The target is a bacterial pleckstrin homology domain-containing protein.

Target sequence: MSVQVVLEDTELILDISGWTSITTLKRKIKIPYNSVVEVQTGSFKFPLTSIKRTGITTLDYKAGIFLIDGKKHFLTYHEDNKVIILSLKENEFDKVVIESEDPEQLANNILLRCSSLK

Starting binder sequence: GNAELVAIAVDAFASMREGAEGEEGERYDEEEIFRGLNDPDELRQFKRIMRSALREQGVSERMIDRILRAFRDRRFRREFARRSARRLN

The two are predicted to dock like this:
Amino acid sequence: MSVQVVLEDTELILDISGWTSITTLKRKIKIPYNSVVEVQTGSFKFPLTSIKRTGITTLDYKAGIFLIDGKKHFLTYHEDNKVIILSLKENEFDKVVIESEDPEQLANNILLRCSSLK
Amino acid sequence: GNAELVAIAVDAFASMREGAEGEEGERYDEEEIFRGLNDPDELRQFKRIMRSALREQGVSERMIDRILRAFRDRRFRREFARRSARRLN
Repeated sequence: MSVQVVLEDTELILDISGWTSITTLKRKIKIPYNSVVEVQTGSFKFPLTSIKRTGITTLDYKAGIFLIDGKKHFLTYHEDNKVIILSLKENEFDKVVIESEDPEQLANNILLRCSSLK
Repeated sequence: GNAELVAIAVDAFASMREGAEGEEGERYDEEEIFRGLNDPDELRQFKRIMRSALREQGVSERMIDRILRAFRDRRFRREFARRSARRLN
């Protein structure tokens, strides 16, 4: 995966590299733990009503910035059933959906640092 | 030749952005694209994305195989990167 999640003291950082950075035109997204409202794992359904702002889509690849149900999403995944979904407040994105080798482990690690989501 | 294959590949790559509204200051960098095609792991991931896009464009499997094999050639990769950056910018 060309997206690495770095868990700092007060925020998580999405370090974006390789083809993911080329296709999304993003290198880094900073997400303070205090901005995280919910962490979900599993599957994300990409609606037909999605509006592409920037990035690319194919039938089996979504990467970039999308407007979905009036909310700004950052997506990057091939497998839509191996994702972590972050719901955010006070961030440039309302939701971040990224593919992970182990979404449950990543979610647990993030939640440990989100004191308000116990 | 390869000029036709490059053109089809560039069209498929550009089609992935179809319908995009665009963001201010969006710039695709030819050298960054080229570098991505020269790394074996990134090239493999690129081929996965490109195959999907070529199928969506109705390109035959035989032609897709020809195009993806052409990416073994450094000159083909350079030309693809150059045309893609120009098309997307």

All structures here, and all verdicts on whether a replacement helps, hurts or leaves binding alone, are computed rather than measured.

The first variant makes the replacement E26L in the binder, and predicted binding is weaker than for the start. E26 sits in the loop after helix 1, against target L25 and T54. With leucine the complex cannot be modelled reliably, so we can only infer that this spot prefers a polar side chain.

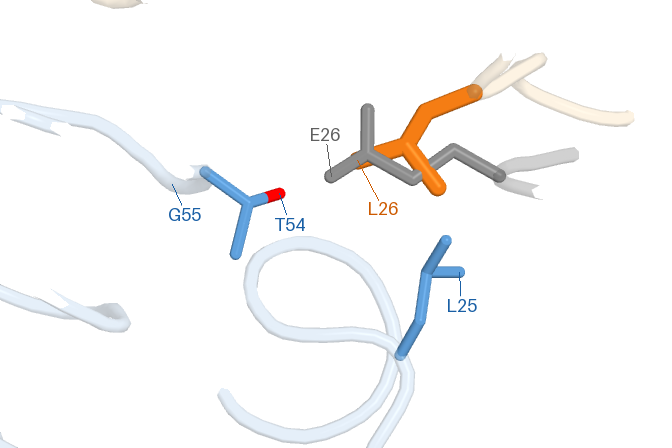
E26L beside target L25, T54 and G55, with the old side chain gray, the new one orange and target residues blue. Dashes in these pictures mark polar contacts in a single prediction; a bond that most other predictions lack is treated as absent in the text.

F13I/R27K/A53Q underperforms in silico. In the starting binder, F13 on helix 1 rests on target W19, while R27 in the loop and A53 on helix 3 only graze target L25 and T58, respectively. The variant has no dependable docked structure, and the three effects cannot be separated.

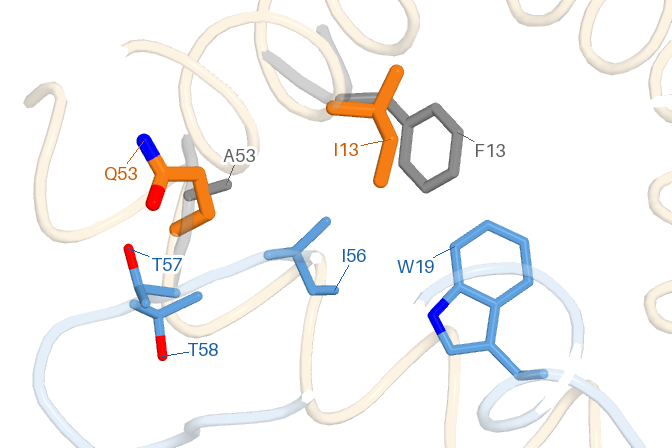
F13I and A53Q with target W19, I56, T57 and T58.

With F13L alone, predicted binding is weaker, and the binder's placement is again uncertain. Leucine is still hydrophobic, which suggests that the indole of target W19 needs the reach or aromatic surface of phenylalanine. That would fit the isoleucine variant too.

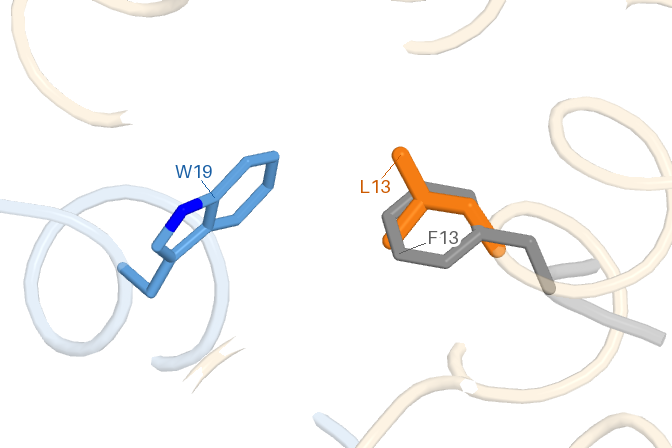
F13L next to target W19.

E32D, on helix 2, leaves predicted binding about the same. The shorter acid keeps the salt bridge to target R27 but gives up packing against target I22, apparently at little cost. The start remains the running best.

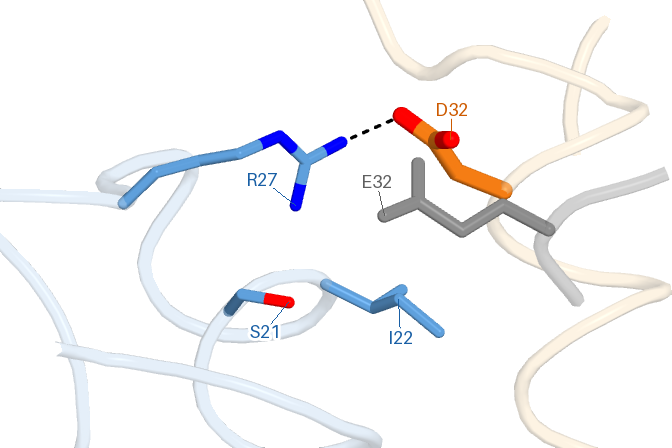
E32D with target S21, I22 and R27.

S15G/E42D comes out level in silico and is not kept. Binder position 15 has no consistent target contact as either residue. On helix 3, aspartate at 42 stays against target G18 but loses the packing and backbone hydrogen bond that glutamate makes with target W19.

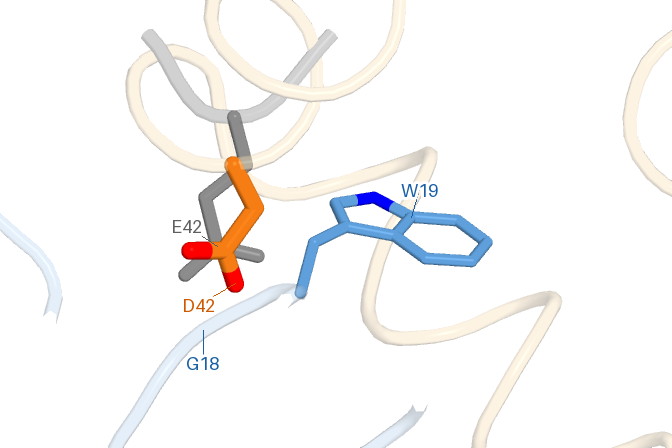
E42D beside target G18 and W19.

Q45E outperforms the start in silico and becomes the running best. The glutamine, on helix 3, merely brushes target S2, whereas glutamate lies against target H78 and hydrogen-bonds to it. A carboxylate is a good acceptor for a histidine NH, which may explain the gain.

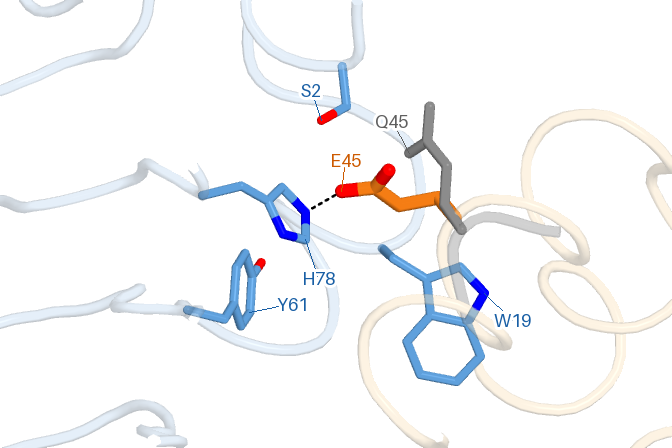
Q45E among target S2, W19, Y61 and H78.

Adding E42L/E56Q makes predicted binding weaker. Leucine cannot make the hydrogen bond from the E42 side chain to the backbone of target W19. Binder F13 and G36 also lose their contacts with that tryptophan, and binder E26 comes off target T54. Q56, on helix 3, gains packing on target T58 and a hydrogen bond to the backbone of target L59, evidently without compensating.

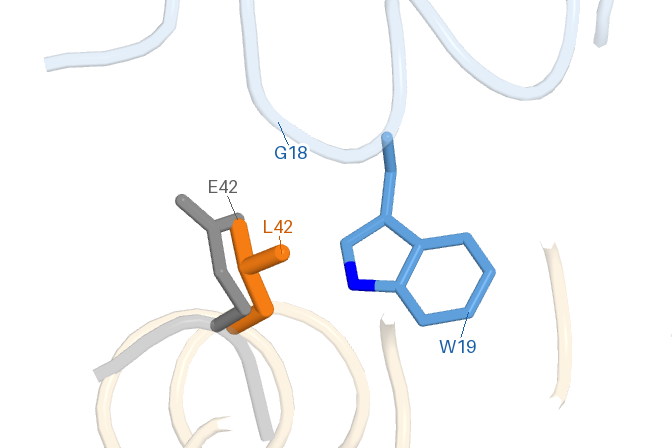
E42L beside target G18 and W19.

E42Q by itself also underperforms in silico. Although similar in size, glutamine loses the side-chain bond to the backbone of target W19, and binder G36 again loses its bond to that residue. Since aspartate is tolerated in the earlier background, negative charge may be what matters here, at the start of a target helix where backbone NH groups tend to be exposed.

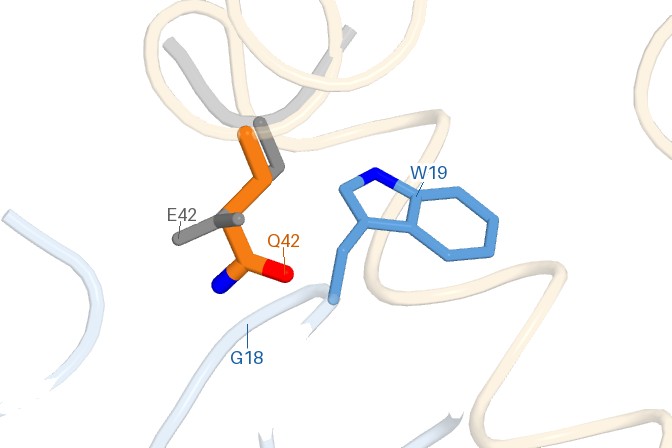
E42Q beside target G18 and W19.

For E18W/A20E/E45N, predicted binding is far weaker. In the running best, loop residues E18 and A20 hold target K52 through a backbone hydrogen bond and packing, respectively, while E45 engages target H78. No reliable complex emerges, so crowding in the loop and loss of the acid at 45 both remain possible causes.

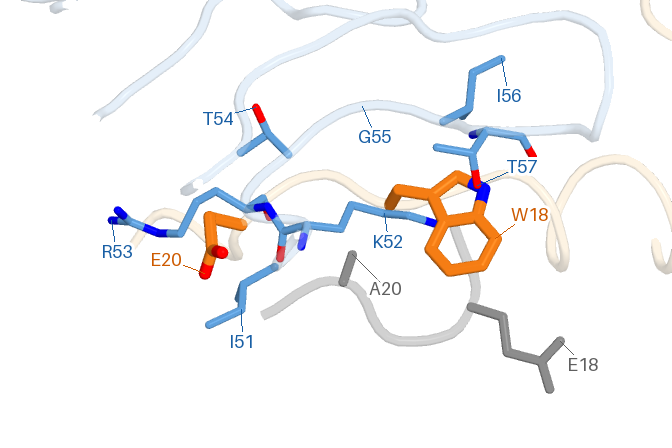
E18W and A20E, laid onto the earlier design's pose, with target I51 through T57.

R17F/E21R gives stronger predicted binding, and both replacements carry forward. At the end of helix 1, R17 touches only target I56, but phenylalanine covers target T23, G55 and I56, and binder Y28 now reaches T23 too. In the loop, R21 gives up packing on target I51 and R53 and the salt bridge to R53, yet keeps the backbone pairing with target K52. The ring's fit on an uncharged patch is the likelier benefit, though neither replacement is tested alone.

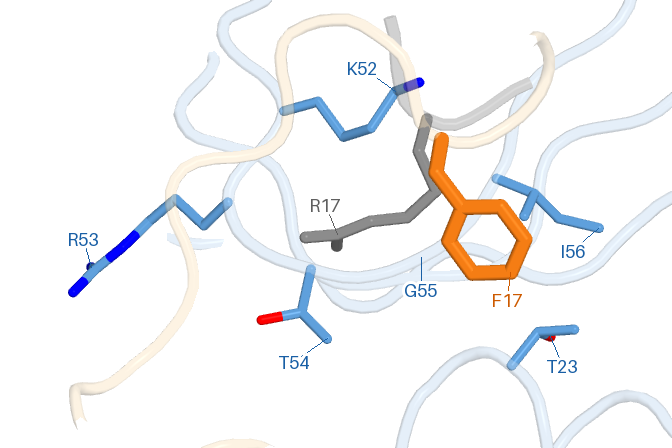
R17F with target T23 and K52 through I56.

A20P/E56H/Q57R underperforms badly in silico, with no trustworthy bound structure. Beforehand, binder A20 lies on target K52, binder E56 contacts target T58 and L59, and binder Q57 has no lasting partner. Proline could distort a loop that binds through its backbone, but the other replacements may contribute.

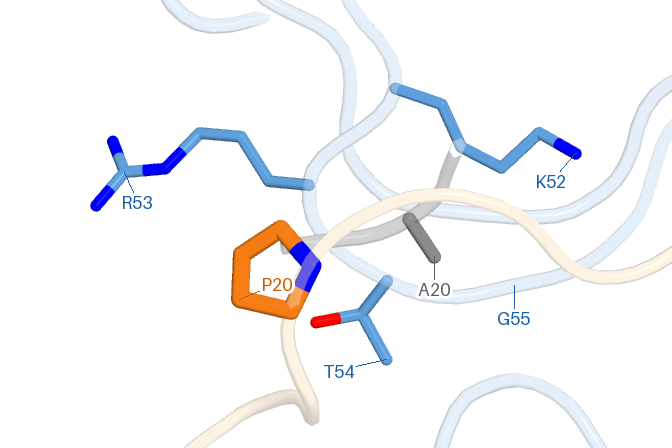
A20P, laid onto the earlier design's pose, with target K52 through G55.

With A53G, predicted binding is stronger, making this the running best. Alanine and glycine both just skim target T58 from helix 3, so the contacts do not explain the gain.

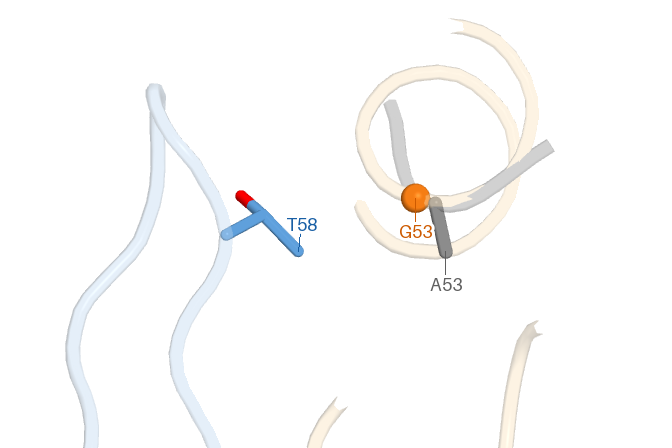
A53G next to target T58.

E4A makes no appreciable difference in silico and is left behind. Neither side chain engages the target from this early position on helix 1.

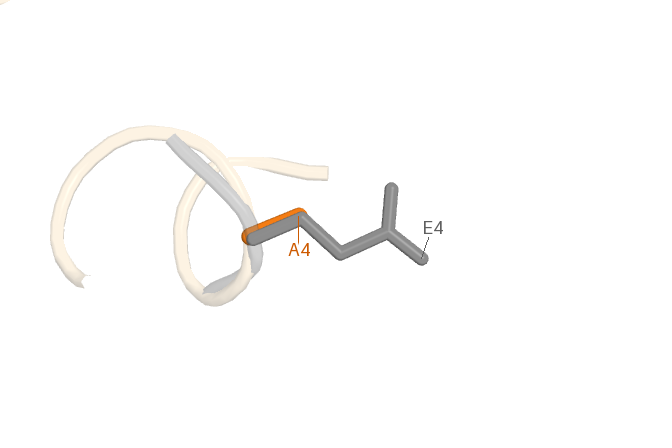
E4A, with no target residue near enough to draw.

E26D/E32Q/I49L outperforms the running best in silico and takes its place. D26 keeps the contact with target L25 and adds packing and a hydrogen bond to target T54, consistent with a polar preference there. L49, on helix 3, reaches target I56 as well as Y61, while position 32 is marginal before and after. Binder F13 gains contact with target T23, as do binder G22 and E23 with target R53. In exchange, binder E42 loses its bond to the backbone of target W19, and binder E45 and R48 lose interactions with target H78, so those appear dispensable here. No single replacement can take the credit.

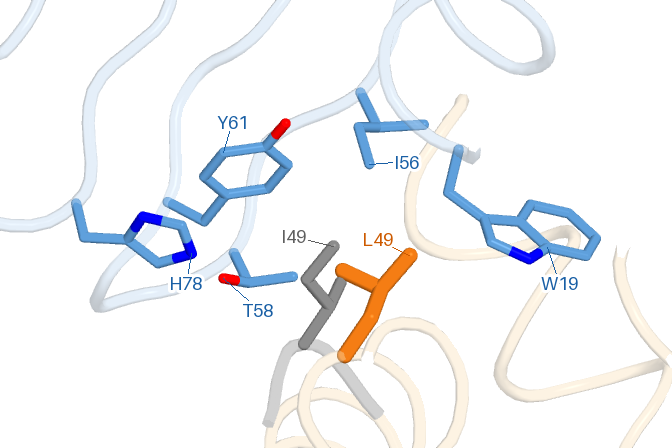
I49L among target W19, I56, T58, Y61 and H78.

Predicted binding is far weaker with F17I/E18M. Isoleucine still touches target T23 and I56 but no longer G55, and M18 retains the backbone bond to target K52. The loop seems to slip in register: binder A20 replaces R21 as the backbone partner of target K52, and binder G22 loses its pairing with target R53. That slip may account for the loss, whichever replacement causes it.

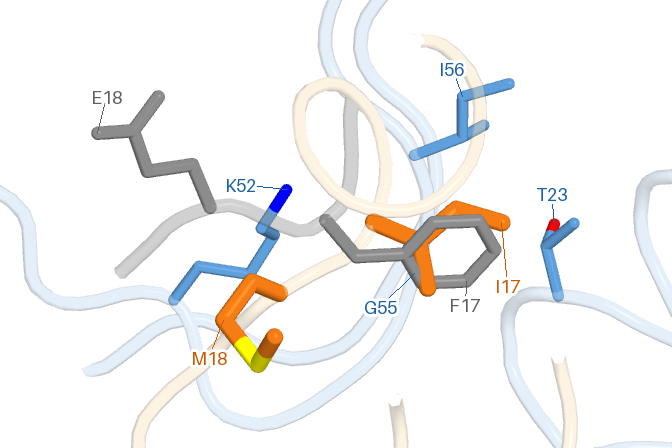
F17I and E18M with target T23, K52, G55 and I56.

E18G/Q32F underperforms by a wide margin in silico, and the binder cannot be placed with any certainty. Glycine may loosen the loop where E18 bonds to target K52, while phenylalanine puts a bulky ring where Q32 only grazes target I22 and R27. Either could be responsible.

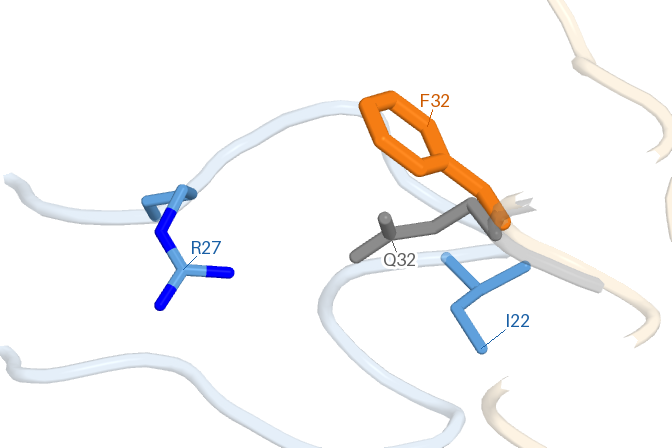
Q32F, laid onto the earlier design's pose, with target I22 and R27.

A20Q/Q32I yields weaker predicted binding. Q20 keeps the contact with target K52 and adds packing on target T54 and a hydrogen bond to the backbone of target G55, while I32 settles against target I22. These added contacts do not explain the decline.

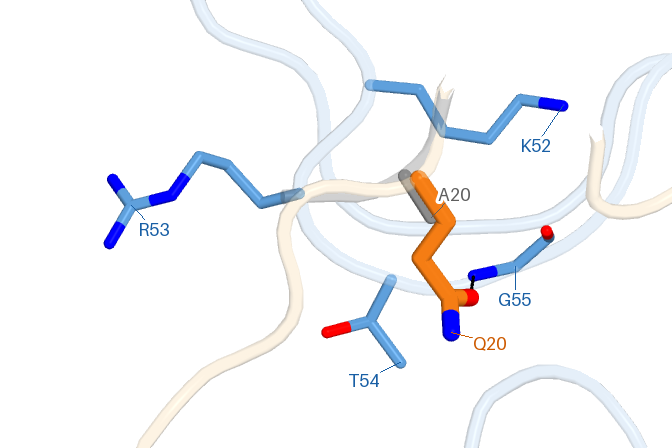
A20Q with target K52 through G55.

The best design overall carries R17F/E21R/E26D/E32Q/Q45E/I49L/A53G. Its predicted binding is far stronger than the start's, and its interface is modelled with confidence.

Final binder sequence: GNAELVAIAVDAFASMFEGARGEEGDRYDEEQIFRGLNDPDELREFKRLMRSGLREQGVSERMIDRILRAFRDRRFRREFARRSARRLN

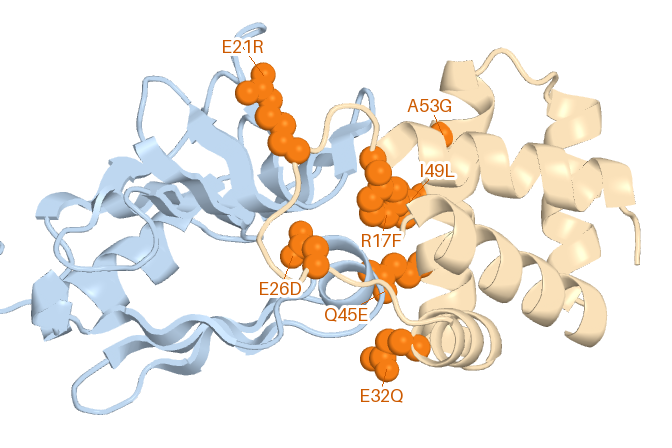
The whole final complex, with the target pale blue, the binder pale orange and side chains that differ from the start as orange spheres.

The predictions favor a binder that surrounds target W19 with hydrophobic side chains, here F13, I33, L37 and F46, and offers it a backbone hydrogen bond from G36. Nearby, binder positions 42 and 45 do better as glutamate than as glutamine. Around target I56, the favored combination has phenylalanine at binder position 17, leucine at 49 and glycine at 53, with binder S52 and E56 hydrogen-bonding to target D60 and L59.

They also favor backbone pairing, from binder M16, R21 and G22 to target T57, K52 and R53, supported by a salt bridge from binder E23 to target R53 and an acid at 26 beside target T54. The replacements to avoid are aliphatic residues at 13, leucine at 26 and neutral residues at 42. Binder E18 and A20 are best left alone: every variant that alters either has weaker predicted binding, although each also carries other replacements.